# A helical minibinder against a Streptomycetaceae DUF1877 protein

This site on the DUF1877 domain-containing protein from Streptomycetaceae posed a mixed chemical problem. Its strands displayed tryptophan, leucine and isoleucine among polar residues, while the neighbouring loops were rich in aspartate and glutamate. A binder had to cover nonpolar surface without burying polar groups that had no partner.

Target sequence: MSLNVDTFIYEANGKWTLLEDPDDDYNKTRAGFESARQKLWGSAAVQALGAHFFPRLDGDNLQVEPGEIDDFLAECGAIRPHLDQLGEVSGYGTEYVTKCFNNIVAASVRAKAEGGGVIVW

Starting binder, 81 residues: SEVERIEAEIEKQTTDFDRRLKNAVDALQNHLERVRAAGPGAERDPKVQRITQKFKDKVADTPGARAETLAELYAQKEAAQ

In silico complex, binder last:
């Protein structure tokens, strides 16, 4: 089992749907192993950086609404300088954490461009 | 006590997984209703099929994720007793 990141949009009926993937690269949707909810995104280390979006993954999906995307990207910016530390503390290593982090940021940049949101689940 | 803390975490994780499963099932159902409303050709569109599979995978994966998380917590509880 693993976490995925997807970009979503709201339709006129108030319900959301997923946008199609950036094709042909499964790795563009990977956001971590299921254990990353506790070991990485919801970890004490991430919380100590002042994060309030990423910690939702400890127990829930992270659904970032369209109006929250700029605040979420700012939180990503606060986390980005610490990816080496997070790789060490989580036990996943810097390369893995960075790949998953970059996938989440890319989906969020796309969400901003499309007027949508992001779900990590 | 440490046991009581772990028991509280087990309860929280169980509640969280139940909510996640319900939300995944609701999202799949909403997606399938959208596909039906889009007409007969939508079910065969490869892009639609990939999105349908994403929702189905989330419904299917939640029980396994629950089992892994709870097994770890029960092991911690046993070690703390």
């Amino acid at each position: 089992m693993s976490l995925n990141v997807d970009t979503f949009i709201y339709e006129a009926n108030g319900k959301w749907t997923l946008l199609e993937d950036p094709d042909d690269d499964y790795n563009k949707t990977r956001a971590g192993f299921e254990s990353a909810r506790q070991k990485l995104w919801g970890s004490a280390a991430v919380q100590a950086l002042g994060a309030h979006f990423f910690p939702r993954l400890d127990g829930d999906n992270l659904q970032v609404e369209p109006g929250e995307i700029d605040d979420f990207l700012a939180e990503c910016g606060a986390i980005r300088p610490h990816l080496d530390q997070l790789g060490e503390v989580s036990g996943y290593g810097t390369e893995y954490v960075t790949k998953c982090f970059n996938n989440i940021v890319a989906a969020s940049v796309r969400a901003k461009a499309e007027g949508g949101g992001v779900i990590v689940w | 006590s440490e046991v009581e803390r772990i028991e509280a975490e087990i309860e929280k994780q169980t509640t969280d997984f139940d909510r996640r499963l319900k939300n995944a099932v609701d999202a799949l159902q909403n997606h399938l209703e959208r596909v039906r409303a889009a007409g007969p050709g939508a079910e065969r569109d490869p892009k639609v099929q990939r999105i349908t599979q994403k929702f189905k995978d989330k419904v299917a994966d939640t029980p396994g994720a629950r089992a892994e998380t709870l097994a770890e917590l029960y092991a911690q509880k046993e070690a703390a007793q």

All structures and binding outcomes described here came from computational prediction, not from measurement. The binder met the target with helices 1 and 3. Each candidate was made from the current lead, the best design at that point, and compared with it. Mutations always refer to the binder.

## The strand surface and the Asp58–Asp60 loop of the target

The first candidate, K54M/F55W/G64Y, altered helix 3. Binder Lys54 had formed salt bridges with target Asp6 and Asp21 and rested on Leu18, Phe55 had lain against target Trp16, Leu18 and Trp121, and Gly64 had grazed target Met1. The candidate ranked far worse, and no reliable bound arrangement emerged. Lost charge pairing and crowding by larger rings were both plausible causes, but the mutations could not be judged separately.

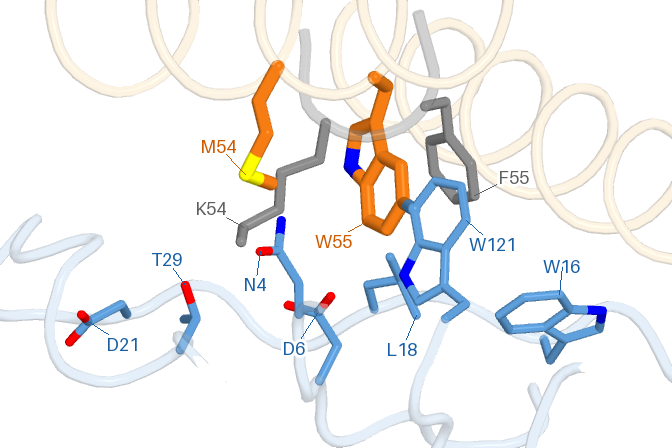
F55W and K54M near target Asp6, Trp16, Leu18, Asp21 and Trp121, with old side chains in gray, new ones in orange and target residues in blue. In every panel, a dashed line is a polar contact in that particular model; the discussion ignores those that don't recur across predictions.

K12M/R19Q/K58G replaced three basic residues. Binder Lys12 had hydrogen-bonded to the backbone of target Asp58, and Arg19 had paired with target Asp60. Binder Lys58 had lain against target Asn4 and Trp121, hydrogen-bonding to the former and to the backbone of the latter. Computed binding went down sharply, and the binder could not be placed with confidence. Removing so much positive charge from an interface with an acidic target probably contributed.

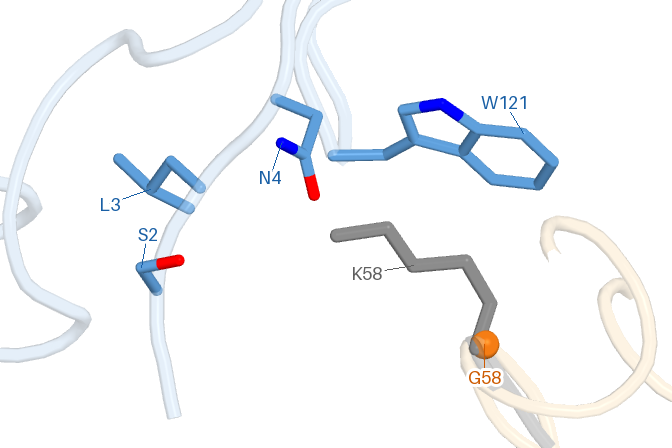
K58G, laid onto the earlier design's pose, beside target Ser2, Leu3, Asn4 and Trp121.

D16P changed a helix 1 aspartate that had rested against target Gly59. The result was a predicted loss. Proline touched target Gly59 and Asp60, but binder Lys12 lost its hydrogen bond to the target backbone. Lacking an amide hydrogen, proline may have distorted the helix where it met this loop.

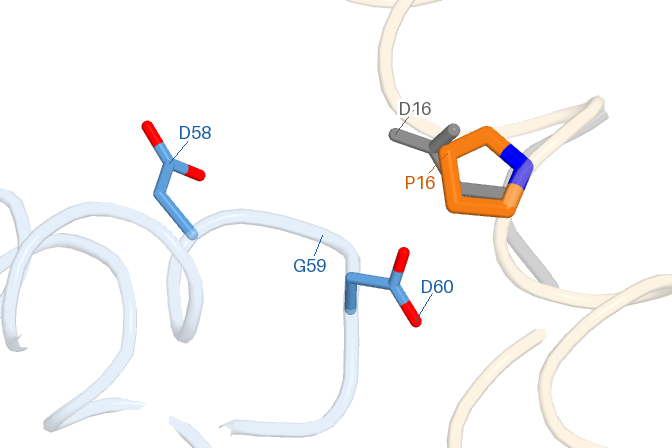
D16P beside target Asp58, Gly59 and Asp60.

K58I changed only the lysine that had bonded to target Asn4 and the Trp121 backbone. It was predicted to diminish binding greatly and gave no dependable pose. Isoleucine's branched hydrocarbon side chain cannot donate hydrogen bonds, which suggested that lysine's polar tip mattered here.

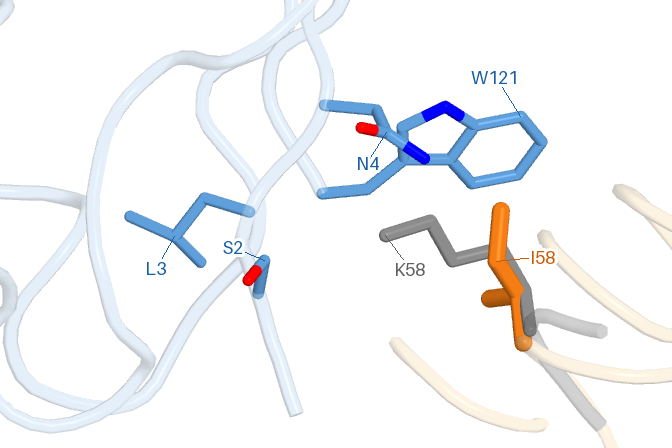
K58I with target Ser2, Leu3, Asn4 and Trp121.

## The polar rim and the surroundings of target Trp121

N30Y replaced a helix 1 asparagine that had touched and hydrogen-bonded to target Lys15. The ranking hardly moved, so the starting design remained the current lead. Tyrosine hydrogen-bonded to target Glu11 and Asn13 while still touching Lys15. Elsewhere, binder Arg50 gained a salt bridge to target Asp24, and binder Gln13 lost its bond to target Asp58. These polar contacts may have been of similar worth to those they replaced.

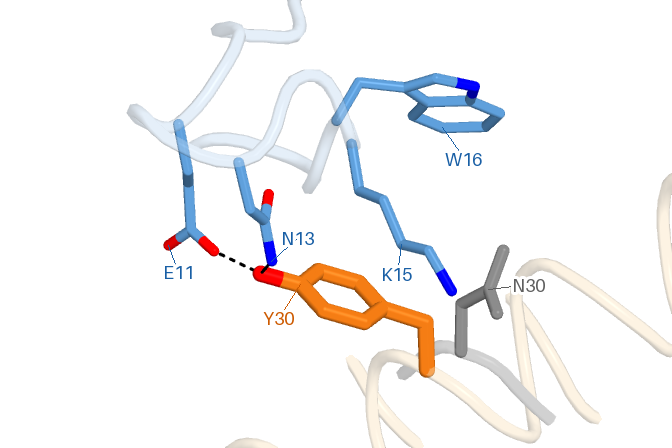
N30Y among target Glu11, Asn13, Lys15 and Trp16.

K58M put an unbranched, uncharged side chain in place of the lysine bonded to target Asn4 and Trp121. A large predicted loss followed. Methionine still lay against Trp121, but the hydrogen bonds and the Asn4 contact were gone. Because methionine roughly matches lysine's shape, the missing ammonium group was the likely cause. Trp121 ends the modelled target chain, so a terminal carboxylate might have added to the preference for a cation.

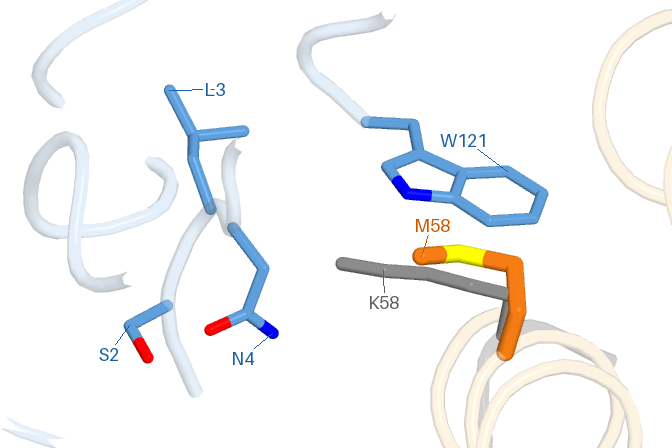
K58M next to target Ser2, Leu3, Asn4 and Trp121.

K47H exchanged a helix 3 lysine that had leaned on target Glu20. This candidate ranked better and became the current lead. Histidine kept the contact and added a hydrogen bond to Glu20. Binder Ile51 now reached target Leu19 and Glu20, and binder Arg20 bonded to the backbone of target Gly59, although binder Lys12 and Gln13 lost their hydrogen bonds to target Asp58. The shorter, stiffer histidine may have held a donor in place better than lysine had.

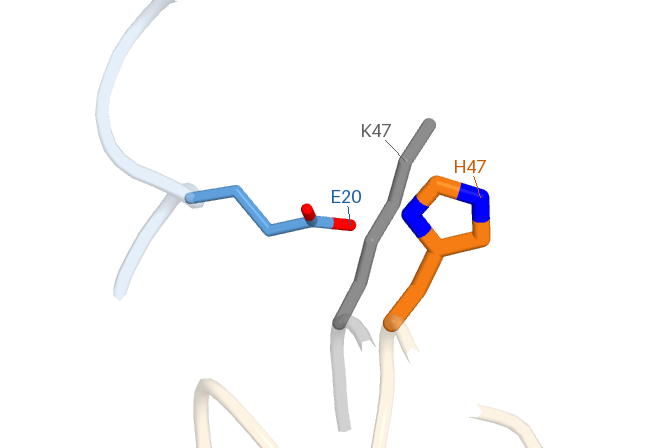
K47H facing target Glu20.

K58A, made with His47 in place, truncated the lysine that met target Asn4 and Trp121. Computed binding went down. Alanine touched only Trp121, and binder Arg20 lost its new backbone bond. As with isoleucine and methionine, a nonpolar side chain apparently could not substitute for lysine's hydrogen bonding.

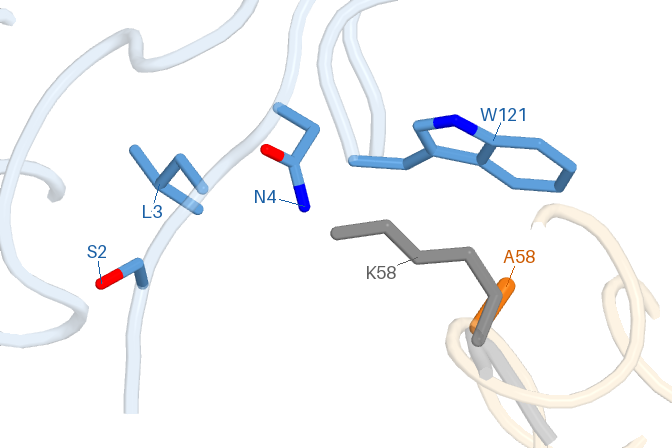
K58A near target Ser2, Leu3, Asn4 and Trp121.

N23F altered a helix 1 asparagine that had made no lasting contact with the target. The mutation was predicted to boost binding and joined K47H in the current lead. Phenylalanine settled against target Trp16, Ile119 and Trp121. Binder Arg20 also reached target Asn61, while binder Ile51 lost contact with target Leu18 and Leu19. The gain probably came from covering hydrophobic surface that the small, polar asparagine had left unused.

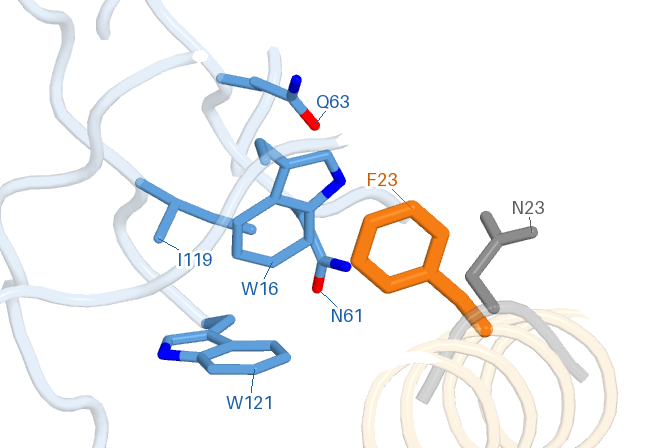
N23F with target Trp16, Asn61, Gln63, Ile119 and Trp121.

## The periphery of the binding helices

R34L removed a helix 1 arginine that had formed a salt bridge with target Glu11. Computed binding was essentially unchanged, and the mutation was not kept. Leucine still touched Glu11, while binder His31 and Phe55 gained contact with target Thr17 and binder Ile51 regained target Leu18. Either these contacts compensated or the salt bridge had been worth little.

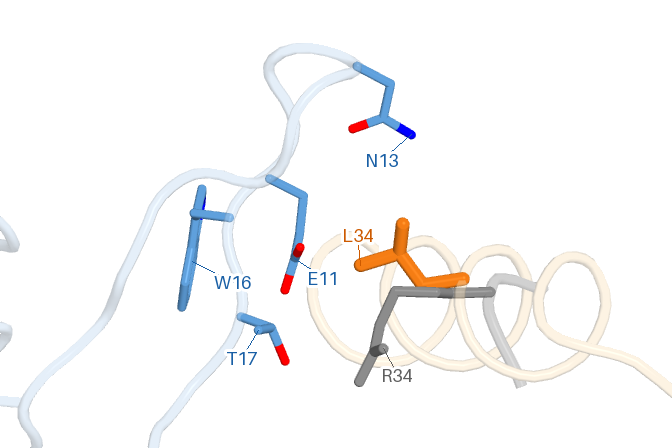
R34L beside target Glu11, Asn13, Trp16 and Thr17.

A60L enlarged a helix 3 alanine that had no regular partner on the target. The candidate ranked level with the current lead and was set aside. Leucine found no partner either, which probably explained the result, although binder Lys54 picked up a contact with target Glu20.

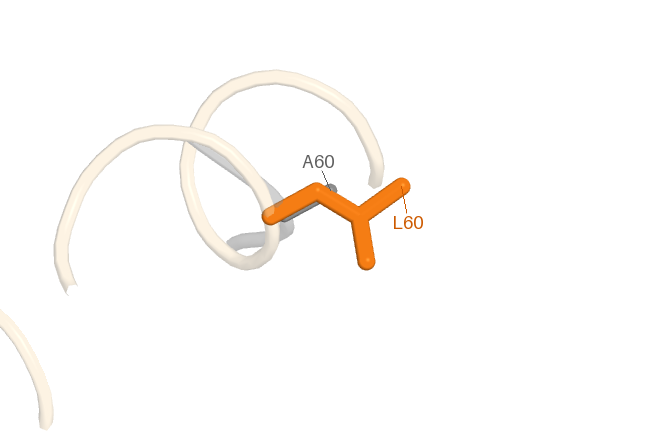
A60L, with no target residue close enough to be drawn.

L28Y changed a helix 1 leucine that had likewise stayed clear of the target. There was neither a predicted gain nor a loss, and the current lead stood. Tyrosine also remained out of contact, so its ring and hydroxyl presumably added nothing to the interface.

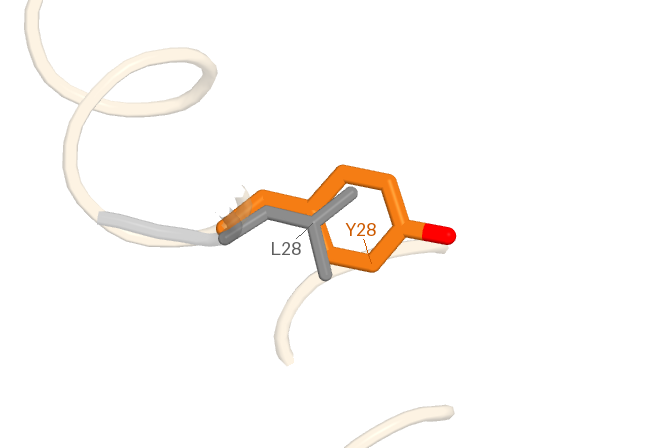
L28Y, with no target residue near enough to show.

## The flanks of the target's tryptophan patch

K12N/A24Y/H31L spanned helix 1. Binder Lys12 had by then formed a salt bridge with target Asp58, while Ala24 and His31 had only brushed target Trp121 and Thr17, respectively. The combination ranked far worse. Binder Tyr24 lay against target Asn61 and Trp121 and hydrogen-bonded to Asn61, but Asn12 and Leu31 made no persistent contacts and the binder shifted. Its Phe17, Arg20 and Arg34 lost their packing against target Glu34, Asn61 and Glu11, respectively. The bulky tyrosine may have displaced the helix, though the lost salt bridge could also have contributed.

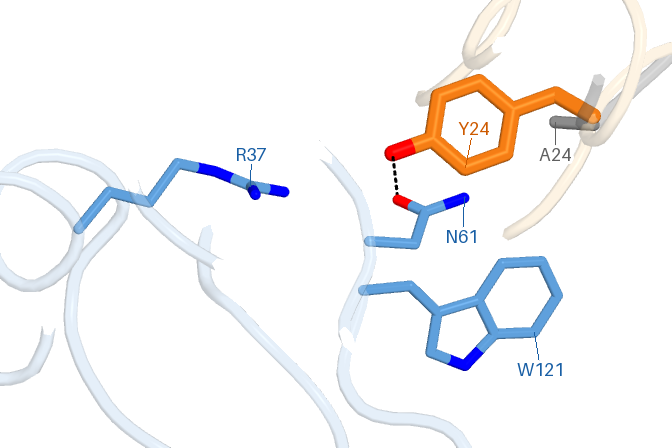
A24Y near target Arg37, Asn61 and Trp121.

A27Q/F55Y/G64L involved both binding helices. Binder Ala27 had sat against target Trp16, Phe55 had covered target Trp16, Leu18 and Trp121, and Gly64 had skimmed target Met1. Computed binding stayed about the same, and none of these mutations was carried forward. Gln27 kept the Trp16 contact and Leu64 rested on Met1. Tyr55 stayed on Leu18 and hydrogen-bonded to its backbone but left the tryptophans. With other contacts also appearing and disappearing, gains and losses may have cancelled.

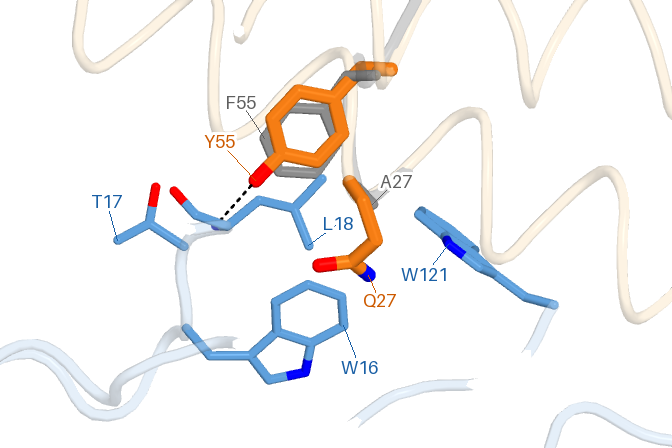
F55Y and A27Q with target Trp16, Thr17, Leu18 and Trp121.

## The charged edges of the site

R50K/E68S/Y74R lay entirely on helix 3. Binder Arg50 had formed a salt bridge with target Glu20, Glu68 had scarcely reached target Met1, and Tyr74 had no stable contact. The candidate gave a predicted gain and became the current lead, with all three mutations retained. Lys50 paired with target Asp24 instead, while Ser68 and Arg74 stayed off the target. The new pairing may have helped, as may a more positive overall charge facing an acidic protein, but no single mutation could be credited.

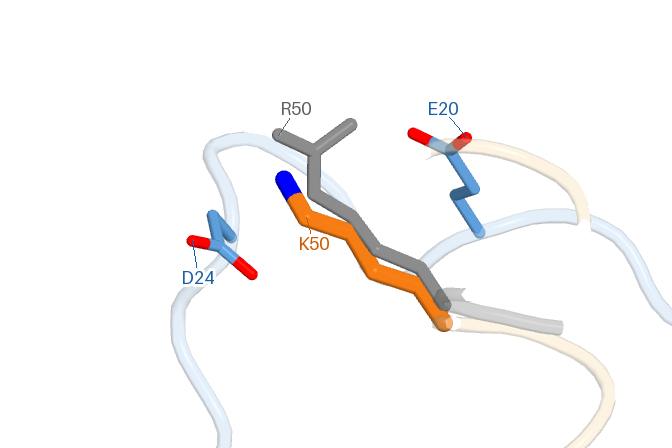
R50K with target Glu20 and Asp24.

D16A/E33D/R34P altered helix 1. Binder Asp16 had rested on target Gly59, and Glu33 had lightly touched target Lys15. In this lead, binder Arg34 had paired with target Glu11 and hydrogen-bonded to target Thr17 and the Trp16 backbone. The candidate ranked worse. Ala16 kept the Gly59 contact, but Asp33 and Pro34 had no steady partners, although binder Ile51 regained target Leu18 and Leu19. Since leucine had been tolerated at position 34 in an earlier lead, helix disruption by proline was a plausible cause, alongside the lost polar contacts and the other mutations.

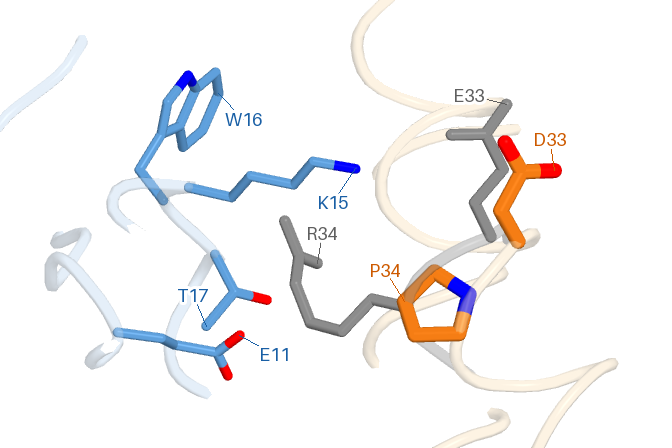
R34P and E33D near target Glu11, Lys15, Trp16 and Thr17.

## The whole interface

The best design carried N23F/K47H/R50K/E68S/Y74R. It ranked far better than the starting binder, and its interface was predicted with confidence.

Final sequence: SEVERIEAEIEKQTTDFDRRLKFAVDALQNHLERVRAAGPGAERDPHVQKITQKFKDKVADTPGARASTLAELRAQKEAAQ

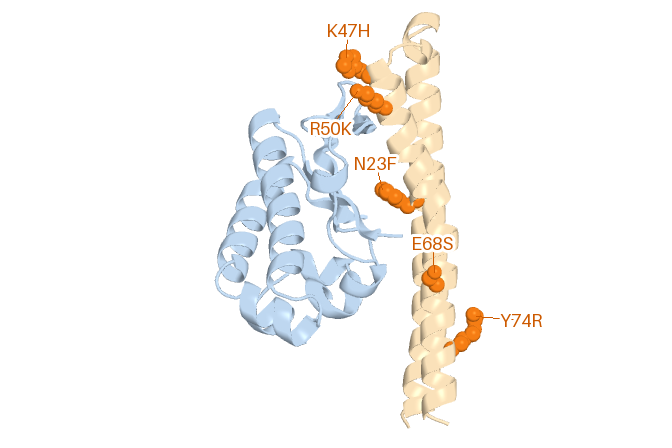
The whole final complex, with the target in pale blue, the binder in pale orange and side chains that differ from the start as orange spheres.

The predictions favored a hydrophobic centre, with binder Phe23, Ala27 and Phe55 covering the patch formed by target Trp16, Leu18, Ile119 and Trp121. Beside it, their clearest requirement was lysine at binder position 58, donating hydrogen bonds to target Asn4 and the Trp121 backbone.

Around that centre, they favored basic or hydrogen-bonding side chains facing the target's carboxylates. On helix 3, His47 met target Glu20, Lys50 met target Asp24, and Lys54 met target Asp6 and Asp21. On helix 1, Lys12, Arg19 and Arg20 paired with target Asp58, Asp60 and Glu34, respectively. Of these surrounding positions, only 47 was tested alone.

The substitutions N30Y, R34L, L28Y and A60L made little predicted difference. The predictions disfavored nonpolar replacements for Lys58 and proline within helix 1. Less certainly, because the evidence came from combined mutations, they also argued against bulk at binder position 24 and against removing basic residues that faced the acidic loops.